# Mutating a minibinder for the aspartate carbamoyltransferase regulatory chain

Target, the aspartate carbamoyltransferase regulatory chain from Methanopyrus: MIVALKVKRIEMGTVLDHLPPGTAPQIMRILDIDPTETTLLVAINVESSKMGRKDILKIEGKILSEEEANKVALVAPNATVNIVRDYSVAEKFQVKPPERVEGFLRCPNPNCITNDEREPVDTVFVRESKKPLEYRCRYCERTVREDQIRELIRPS

Starting binder: QDDFDDLDLERYNVFFVRFPGYDKVVIVVVPKDVPNVGVEIKPDAFYVYAGDNVYPFPYRRRR

A model of the two together, with the target as the first chain:
């Protein structure tokens, strides 16, 4: 016997697919999405023919800009963005790592001026490499790899 | 947008999370082959428990 729950189709919004399992919370933080203000569906550790297991985020009422979607590439470099308009997918693309990241990553160098409590400035990271994905701090020149980035996302 | 339009309740645990004082609902979907699934709502975040893992979803900080 099969019992199915029909999930209401969204009129307008964004579906982030092919997220590595466990990454949905960090992606919501990257995108500054507040679950008390946004209708969301979060699928955790669901089956994926592409990845084995994945997370999915469905975000009602918000169309991500290309810049916002590309920030997702910092944590989920193989993610697929589906832009939904009028109850159907209007655009579908894969994320691209941004060239420049400002303000939401902490620099791991404790001597970096961005970690100085007296005069804190926002971090600026510039992409040094796409493969392997690497960024360089504009202030202290410390490089960070893709696998370090999750630990460097600033808590809100 | 065809993923999870028809959720098979024999395959998935589905939770509807509504926060006191807010009108938004979060739908949380976890496959039934993942053990120890639950949702806990706290003032600063909600938590999804799945297997041996805890997934924190913090709210924006308010003052």
């Amino acid at each position: 016997m099969i019992v199915a729950l029909k999930v209401k189709r969204i009129e307008m919004g964004t579906v982030l697919d092919h997220l590595p399992p466990g990454t949905a919370p960090q992606i919501m933080r990257i995108l500054d999405i507040d679950p008390t203000e946004t209708t969301l569906l979060v699928a955790i550790n669901v089956e994926s023919s592409k990845m084995g297991r994945k997370d999915i985020l469905k975000i009602e009422g918000k169309i991500l800009s290309e810049e916002e979607a590309n920030k997702v590439a910092l944590v989920a470099p193989n993610a697929t963005v589906n832009i939904v308009r009028d109850y159907s997918v209007a655009e579908k693309f894969q994320v691209k790592p941004p060239e420049r990241v400002e303000g939401f990553l902490r620099c791991p160098n404790p001597n970096c001026i961005t970690n100085d409590e007296r005069e804190p400035v926002d971090t600026v990271f510039v992409r040094e490499s796409k493969k392997p994905l690497e960024y360089r701090c504009r202030y202290c020149e410390r490089t960070v790899r893709e696998d370090q980035i999750r630990e460097l996302i600033r808590p809100s | 947008q065809d993923d999870f339009d028809d959720l098979d309740l024999e395959r998935y645990n589905v939770f509807f999370v509504r926060f006191p004082g807010y009108d938004k609902v979060v739908i949380v979907v976890v496959p039934k082959d993942v053990p120890n699934v639950g949702v806990e709502i706290k003032p600063d975040a909600f938590y999804v428990y799945a297997g041996d893992n805890v997934y924190p979803f913090p709210y924006r900080r308010r003052r």

All structures and effects described here come from computational prediction, not measurement.

## V29N + P58E

What happens when the starting binder, our first parent, takes polar residues in strands 3 and 6?

Result: Predicted binding is far weaker, and the parent stays. Binder V29 normally rests against target L41 and A43, while P58 meets target R29. The mutant has no reliable modelled pose, so neither mutation can be singled out.

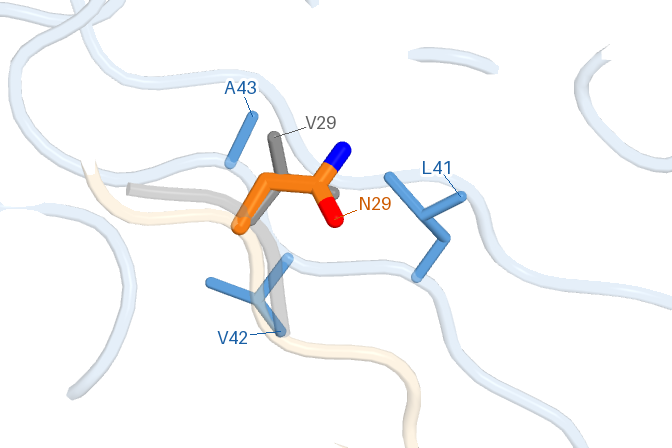
V29N near target L41, V42 and A43, with the old side chain gray, the new one orange and target residues blue. In every panel, a dashed line is a polar contact in that particular model; a bond that most other predictions lack is treated as absent in the text.

## Q1Y + P58N

How does an N-terminal tyrosine fare alongside asparagine in strand 6?

Result: The pair is predicted to be tolerated, without displacing the parent. Unlike Q1, binder Y1 settles against target V15, N82 and V89, while position 58 loses its contact with target R29. Either the changes offset each other or neither matters much.

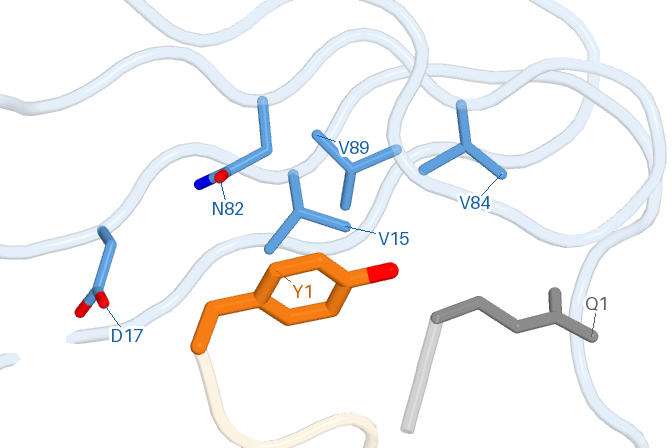
Q1Y with target V15, D17, N82, V84 and V89.

## F4Y + R60K

Do conservative substitutions in the two terminal loops matter?

Result: Predicted binding is about the same, so the parent remains. Binder residue 4 leaves target A43 and V46 for V15, D17, N82 and V89, still touching I56. K60 preserves the salt bridge to target D32, as another positive side chain might be expected to.

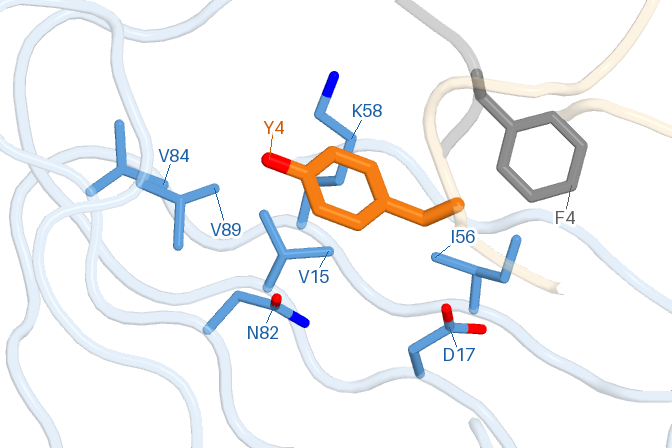
F4Y with target V15, D17, I56, N82 and V89.

## Q1L + Y55F

What follows from making the N-terminus and strand 6 more hydrophobic?

Result: Predicted binding hardly changes, and neither mutation is kept. Binder L1 finds target V15 and N82. F55 retains the tyrosine's contacts with target G22 and I44 and adds P25, suggesting that the ring matters more than its hydroxyl.

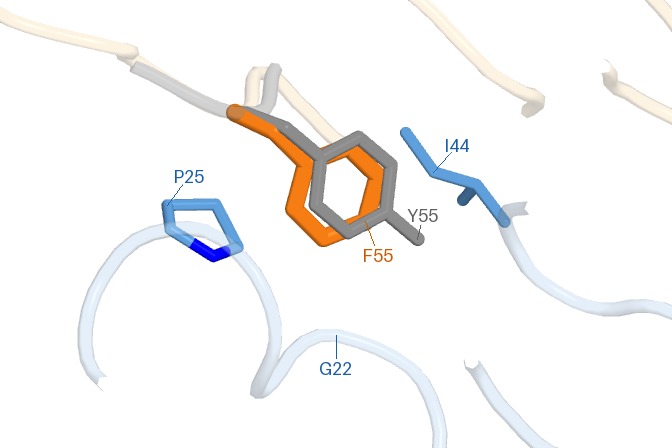
Y55F with target G22, P25 and I44.

## Q1E + L7A

Can the binder take an acidic first residue and a shorter side chain in strand 1?

Result: Both are predicted to be tolerated, though the parent stays. Binder E1 only grazes target K92. A7 loses the leucine's packing against target L5 and V7 and its backbone hydrogen bond to L5, so these contacts appear dispensable.

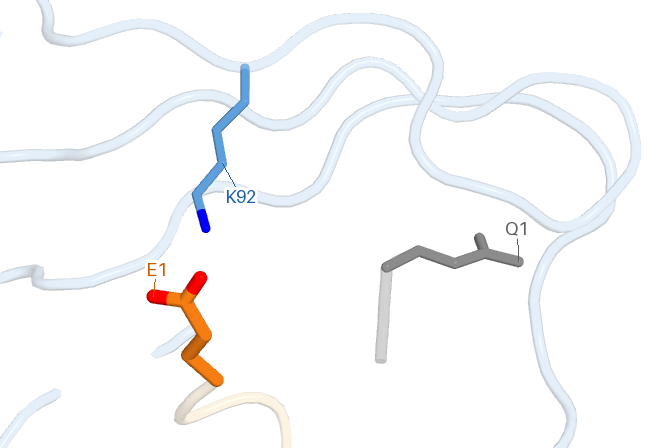
Q1E near target K92.

## F4L + V29F

What if the N-terminal loop loses a ring and strand 3 gains one?

Result: This mutant is predicted to destabilize the complex greatly and is dropped. Binder L4 touches target L41, I56 and K58, losing A43 and V46. F29 keeps the valine's packing and its backbone bonds to target V42 and I44. Crowding by the ring is possible, but the contacts do not establish a cause.

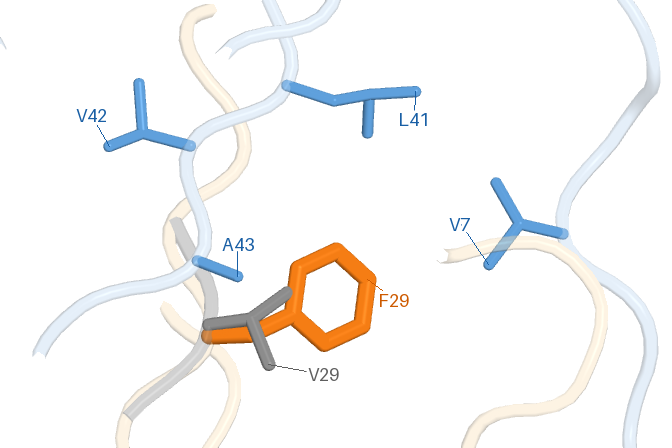
V29F with target V7, L41, V42 and A43.

## F19Y

Does a hydroxyl on the ring of loop residue 19 make a difference?

Result: Predicted binding is essentially unchanged, leaving the parent in place. Binder F19 lies against target P35 and T36, whereas Y19 touches only T36. Binder F46 also loses P35, apparently at little cost.

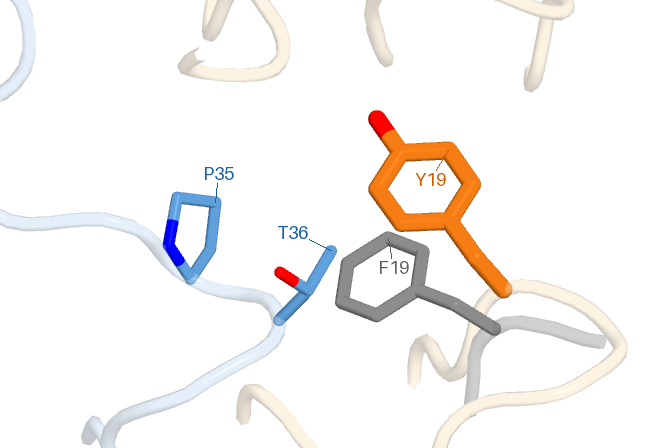
F19Y with target P35 and T36.

## V29T

Can threonine stand in for the similarly shaped valine in strand 3?

Result: The mutation is predicted to weaken binding and is discarded. Binder T29 keeps the backbone hydrogen bonds to target V42 and I44 but loses the packing against L41 and A43. Since only a methyl becomes a hydroxyl, this patch probably needs a nonpolar partner.

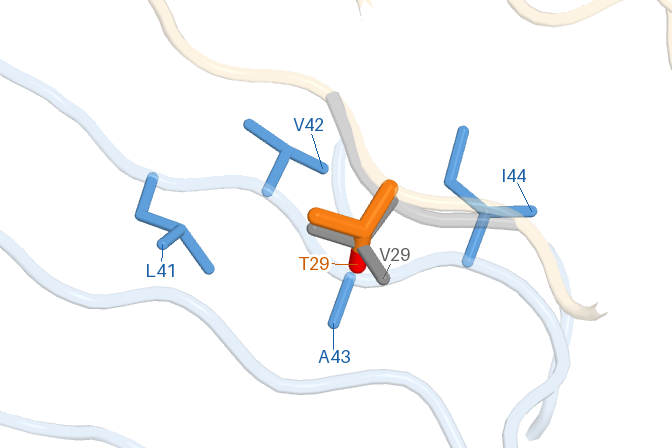
V29T with target L41, V42, A43 and I44.

## I27K + F57T

How does the binder respond to lysine in strand 3 and threonine in strand 6?

Result: The combination is predicted to be severely damaging, so the parent stands. Binder I27 normally touches target L41, and F57 covers target A24, P25, M28, V42 and I44. No dependable pose emerges for the mutant. Either charge beside L41 or loss of the large ring could be responsible.

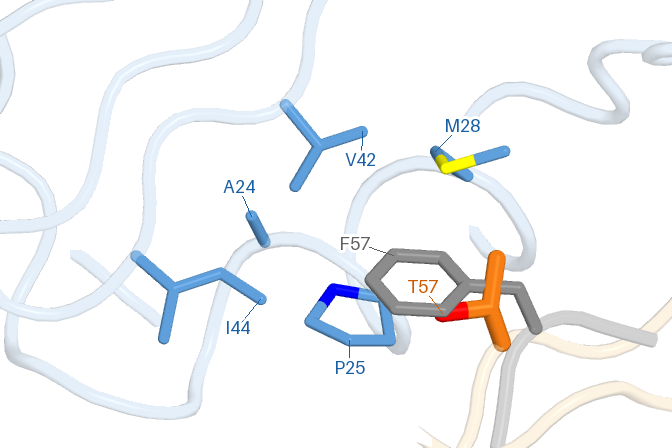
F57T with target A24, P25, M28, V42 and I44.

## R11Y

Does the binder need the positive charge on loop residue 11?

Result: Predicted binding holds level, and the parent is retained. The salt bridge from binder R11 to target E47 disappears, and Y11 finds no lasting partner. That ion pair seems to contribute little.

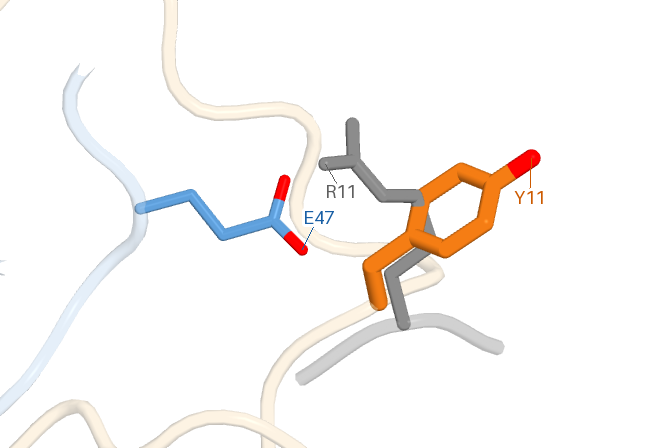
R11Y near target E47.

## L7S + K24R

What do serine in strand 1 and arginine just before strand 3 do together?

Result: They are predicted to be tolerated but are not adopted. Binder S7 touches target K6 in place of L5 and V7. R24 lies along target T36, E37 and T38 as the lysine does, adding a hydrogen bond to the E37 backbone without evident net benefit.

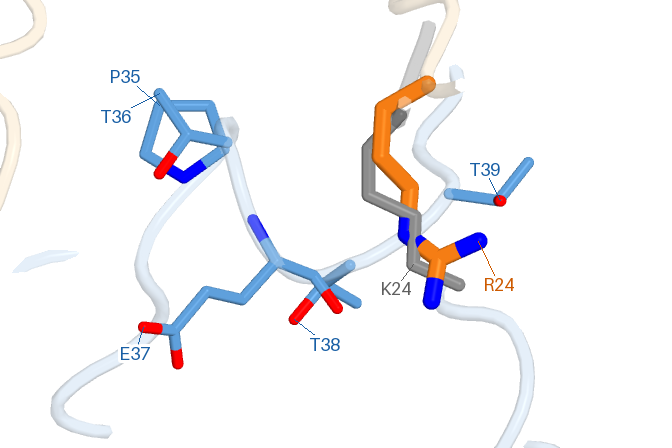
K24R with target residues P35 through T39.

## K24Y

Can an aromatic ring replace the same loop lysine?

Result: Predicted binding is neither stronger nor weaker, so the parent continues. Binder Y24 still contacts target T36, E37 and T38. Lysine, arginine and tyrosine all fit, suggesting that this site accepts a long side chain, charged or not.

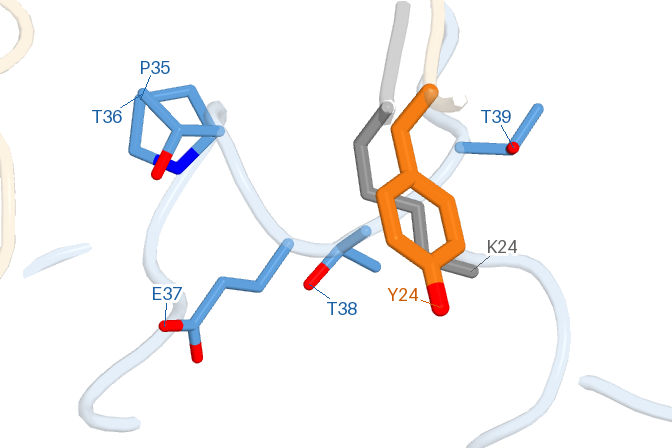
K24Y with target residues P35 through T39.

## V29E + F46Y

What is the effect of an acid in strand 3 with tyrosine in strand 5?

Result: Predicted binding is much weaker, and the mutant is set aside. The pose shifts, with binder E29 keeping its backbone bonds and target A43 but losing L41, and Y46 leaving target P35. Charge on a nonpolar patch is a plausible cause, consistent with V29T, although F46Y may contribute.

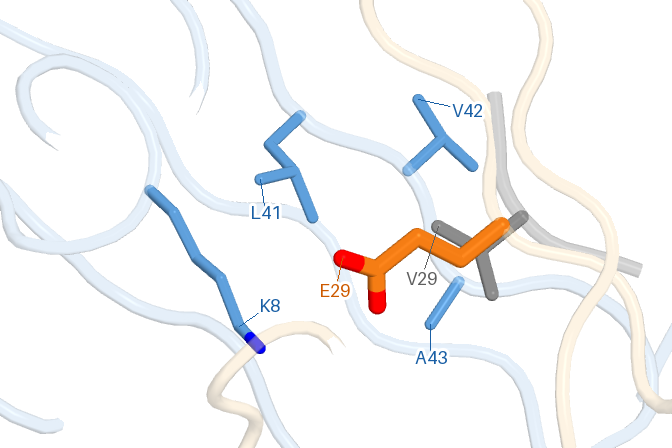
V29E with target K8, L41, V42 and A43.

## D3Q + F4G

What if the N-terminal loop gives up a charge and a ring?

Result: Little change in binding is predicted, and the parent stays. Binder G4 loses the packing against target A43, V46 and I56, while Q3 reaches target V84 and hydrogen-bonds to the Y87 backbone. The F4 ring looks replaceable, which casts suspicion on V29F in the earlier F4L + V29F mutant.

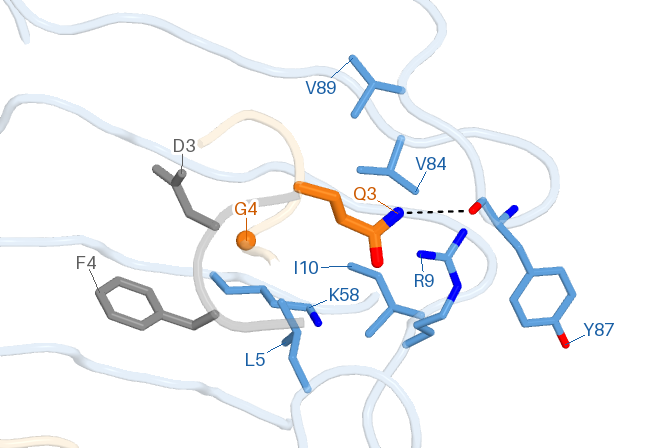
D3Q + F4G with target L5, R9, I10, K58, V84, Y87 and V89.

## V25E

How does glutamate fare at position 25 of strand 3?

Result: It is predicted to strengthen binding, and this mutant becomes the parent. Binder V25 only brushes target T39 and L40, whereas E25 forms a backbone hydrogen bond with L40. Extended strand pairing may explain the gain, though it is unclear why glutamate favors it. Binder D2 also gains hydrogen bonds to target H18 and S48, but these appear in neutral mutants too.

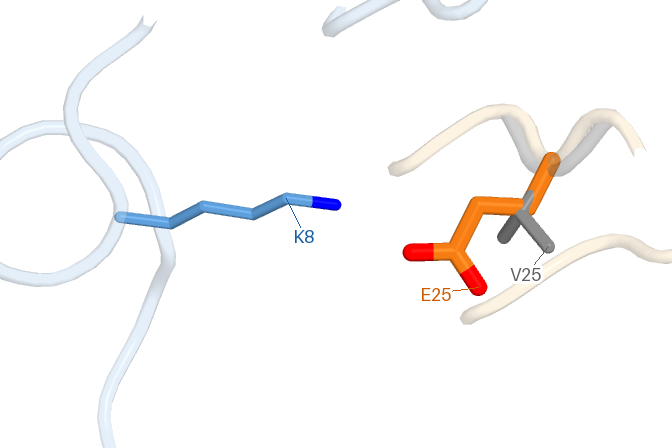
V25E near target K8.

## L7I + V26T

With E25 in place, what do isoleucine in strand 1 and threonine in strand 3 bring?

Result: The pair is predicted to stabilize the complex, and both mutations enter the parent. The pose shifts. Binder L7, which in the V25E parent touches target V46 and I56, gives way to an I7 that meets target V7 and pairs with the L5 backbone. T26 keeps target L40 but loses P35. Both new residues are beta-branched and suit strands, but their contributions cannot be separated.

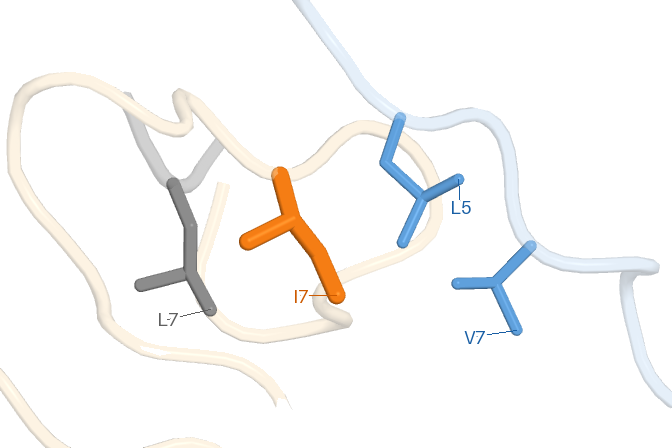
L7I with target L5 and V7.

## D5Q + L9K

What happens when the loops flanking strand 1 lose an acid and gain a base?

Result: Predicted binding is comparable to the parent's, and neither mutation is carried forward. Binder Q5 loses the salt bridge to target K58 but keeps its backbone bond to V7. K9 gives up target V3 while still touching L5. The lost contacts seem to be minor.

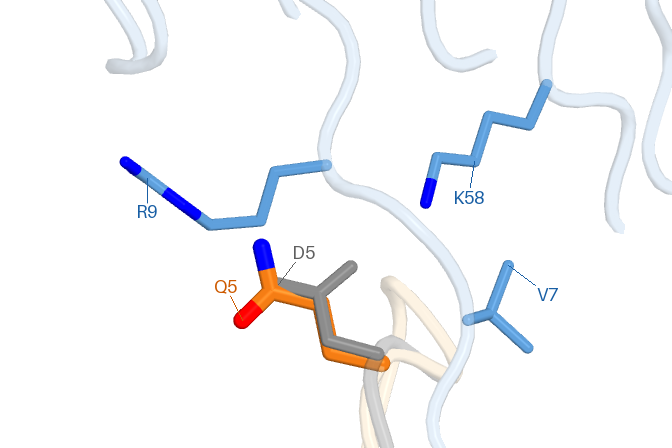
D5Q with target V7, R9 and K58.

## Y22H + I27T

How do histidine in the loop before strand 3 and threonine within that strand perform?

Result: Together they are predicted to be advantageous, and both are kept. Binder H22 stays against target T36 and adds a hydrogen bond to its backbone. T27 loses target V7 but retains L41 and the backbone bonds to L40 and V42. The new bond may help, though neither mutation is tested alone.

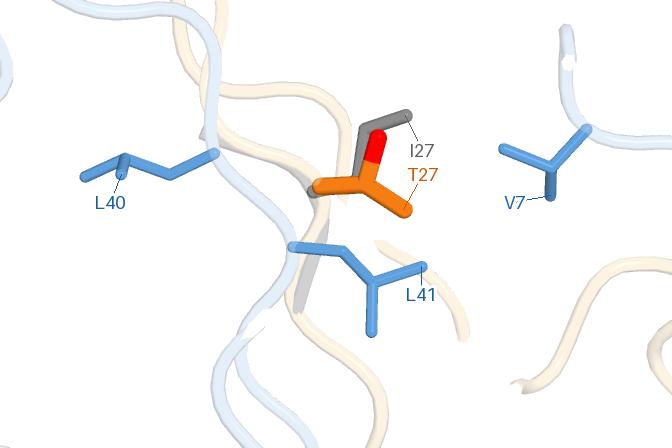
I27T with target V7, L40 and L41.

## What this target wants from a binder

The best design carries L7I + Y22H + V25E + V26T + I27T, and its predicted binding is far stronger than that of the starting binder.

Its sequence: QDDFDDIDLERYNVFFVRFPGHDKETTVVVPKDVPNVGVEIKPDAFYVYAGDNVYPFPYRRRR

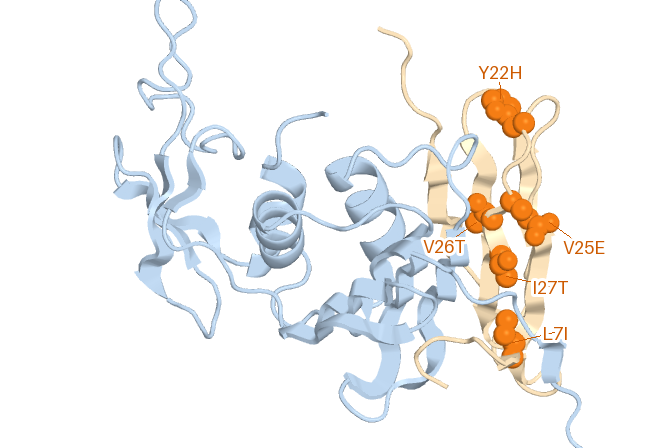
The whole final complex, with the target pale blue, the binder pale orange and the mutated side chains as orange spheres.

The predictions favor a binder strand that pairs, through positions 25, 27 and 29, with the backbone of target L40, V42 and I44. Glutamate is favored over valine at binder position 25, and threonine suits 26 and 27 in the combinations tried. Position 29 appears to need a compact nonpolar side chain against target L41 and A43. Every mutant that replaces this valine has weaker predicted binding, though only V29T isolates the effect.

Binder rings at 55 and 57 cover the hydrophobic surface around target P25, M28, V42 and I44. Along target T36 to T38, the models accept a long side chain at binder position 24 and favor H22, at least alongside T27. Binder positions 1, 4 and 11 are permissive, and the salt bridges from binder D5 and R11 seem optional.

The predictions argue against polar or charged residues at binder position 29, and probably bulky ones too. They also warn against combining a charge at 27 with loss of the ring at 57.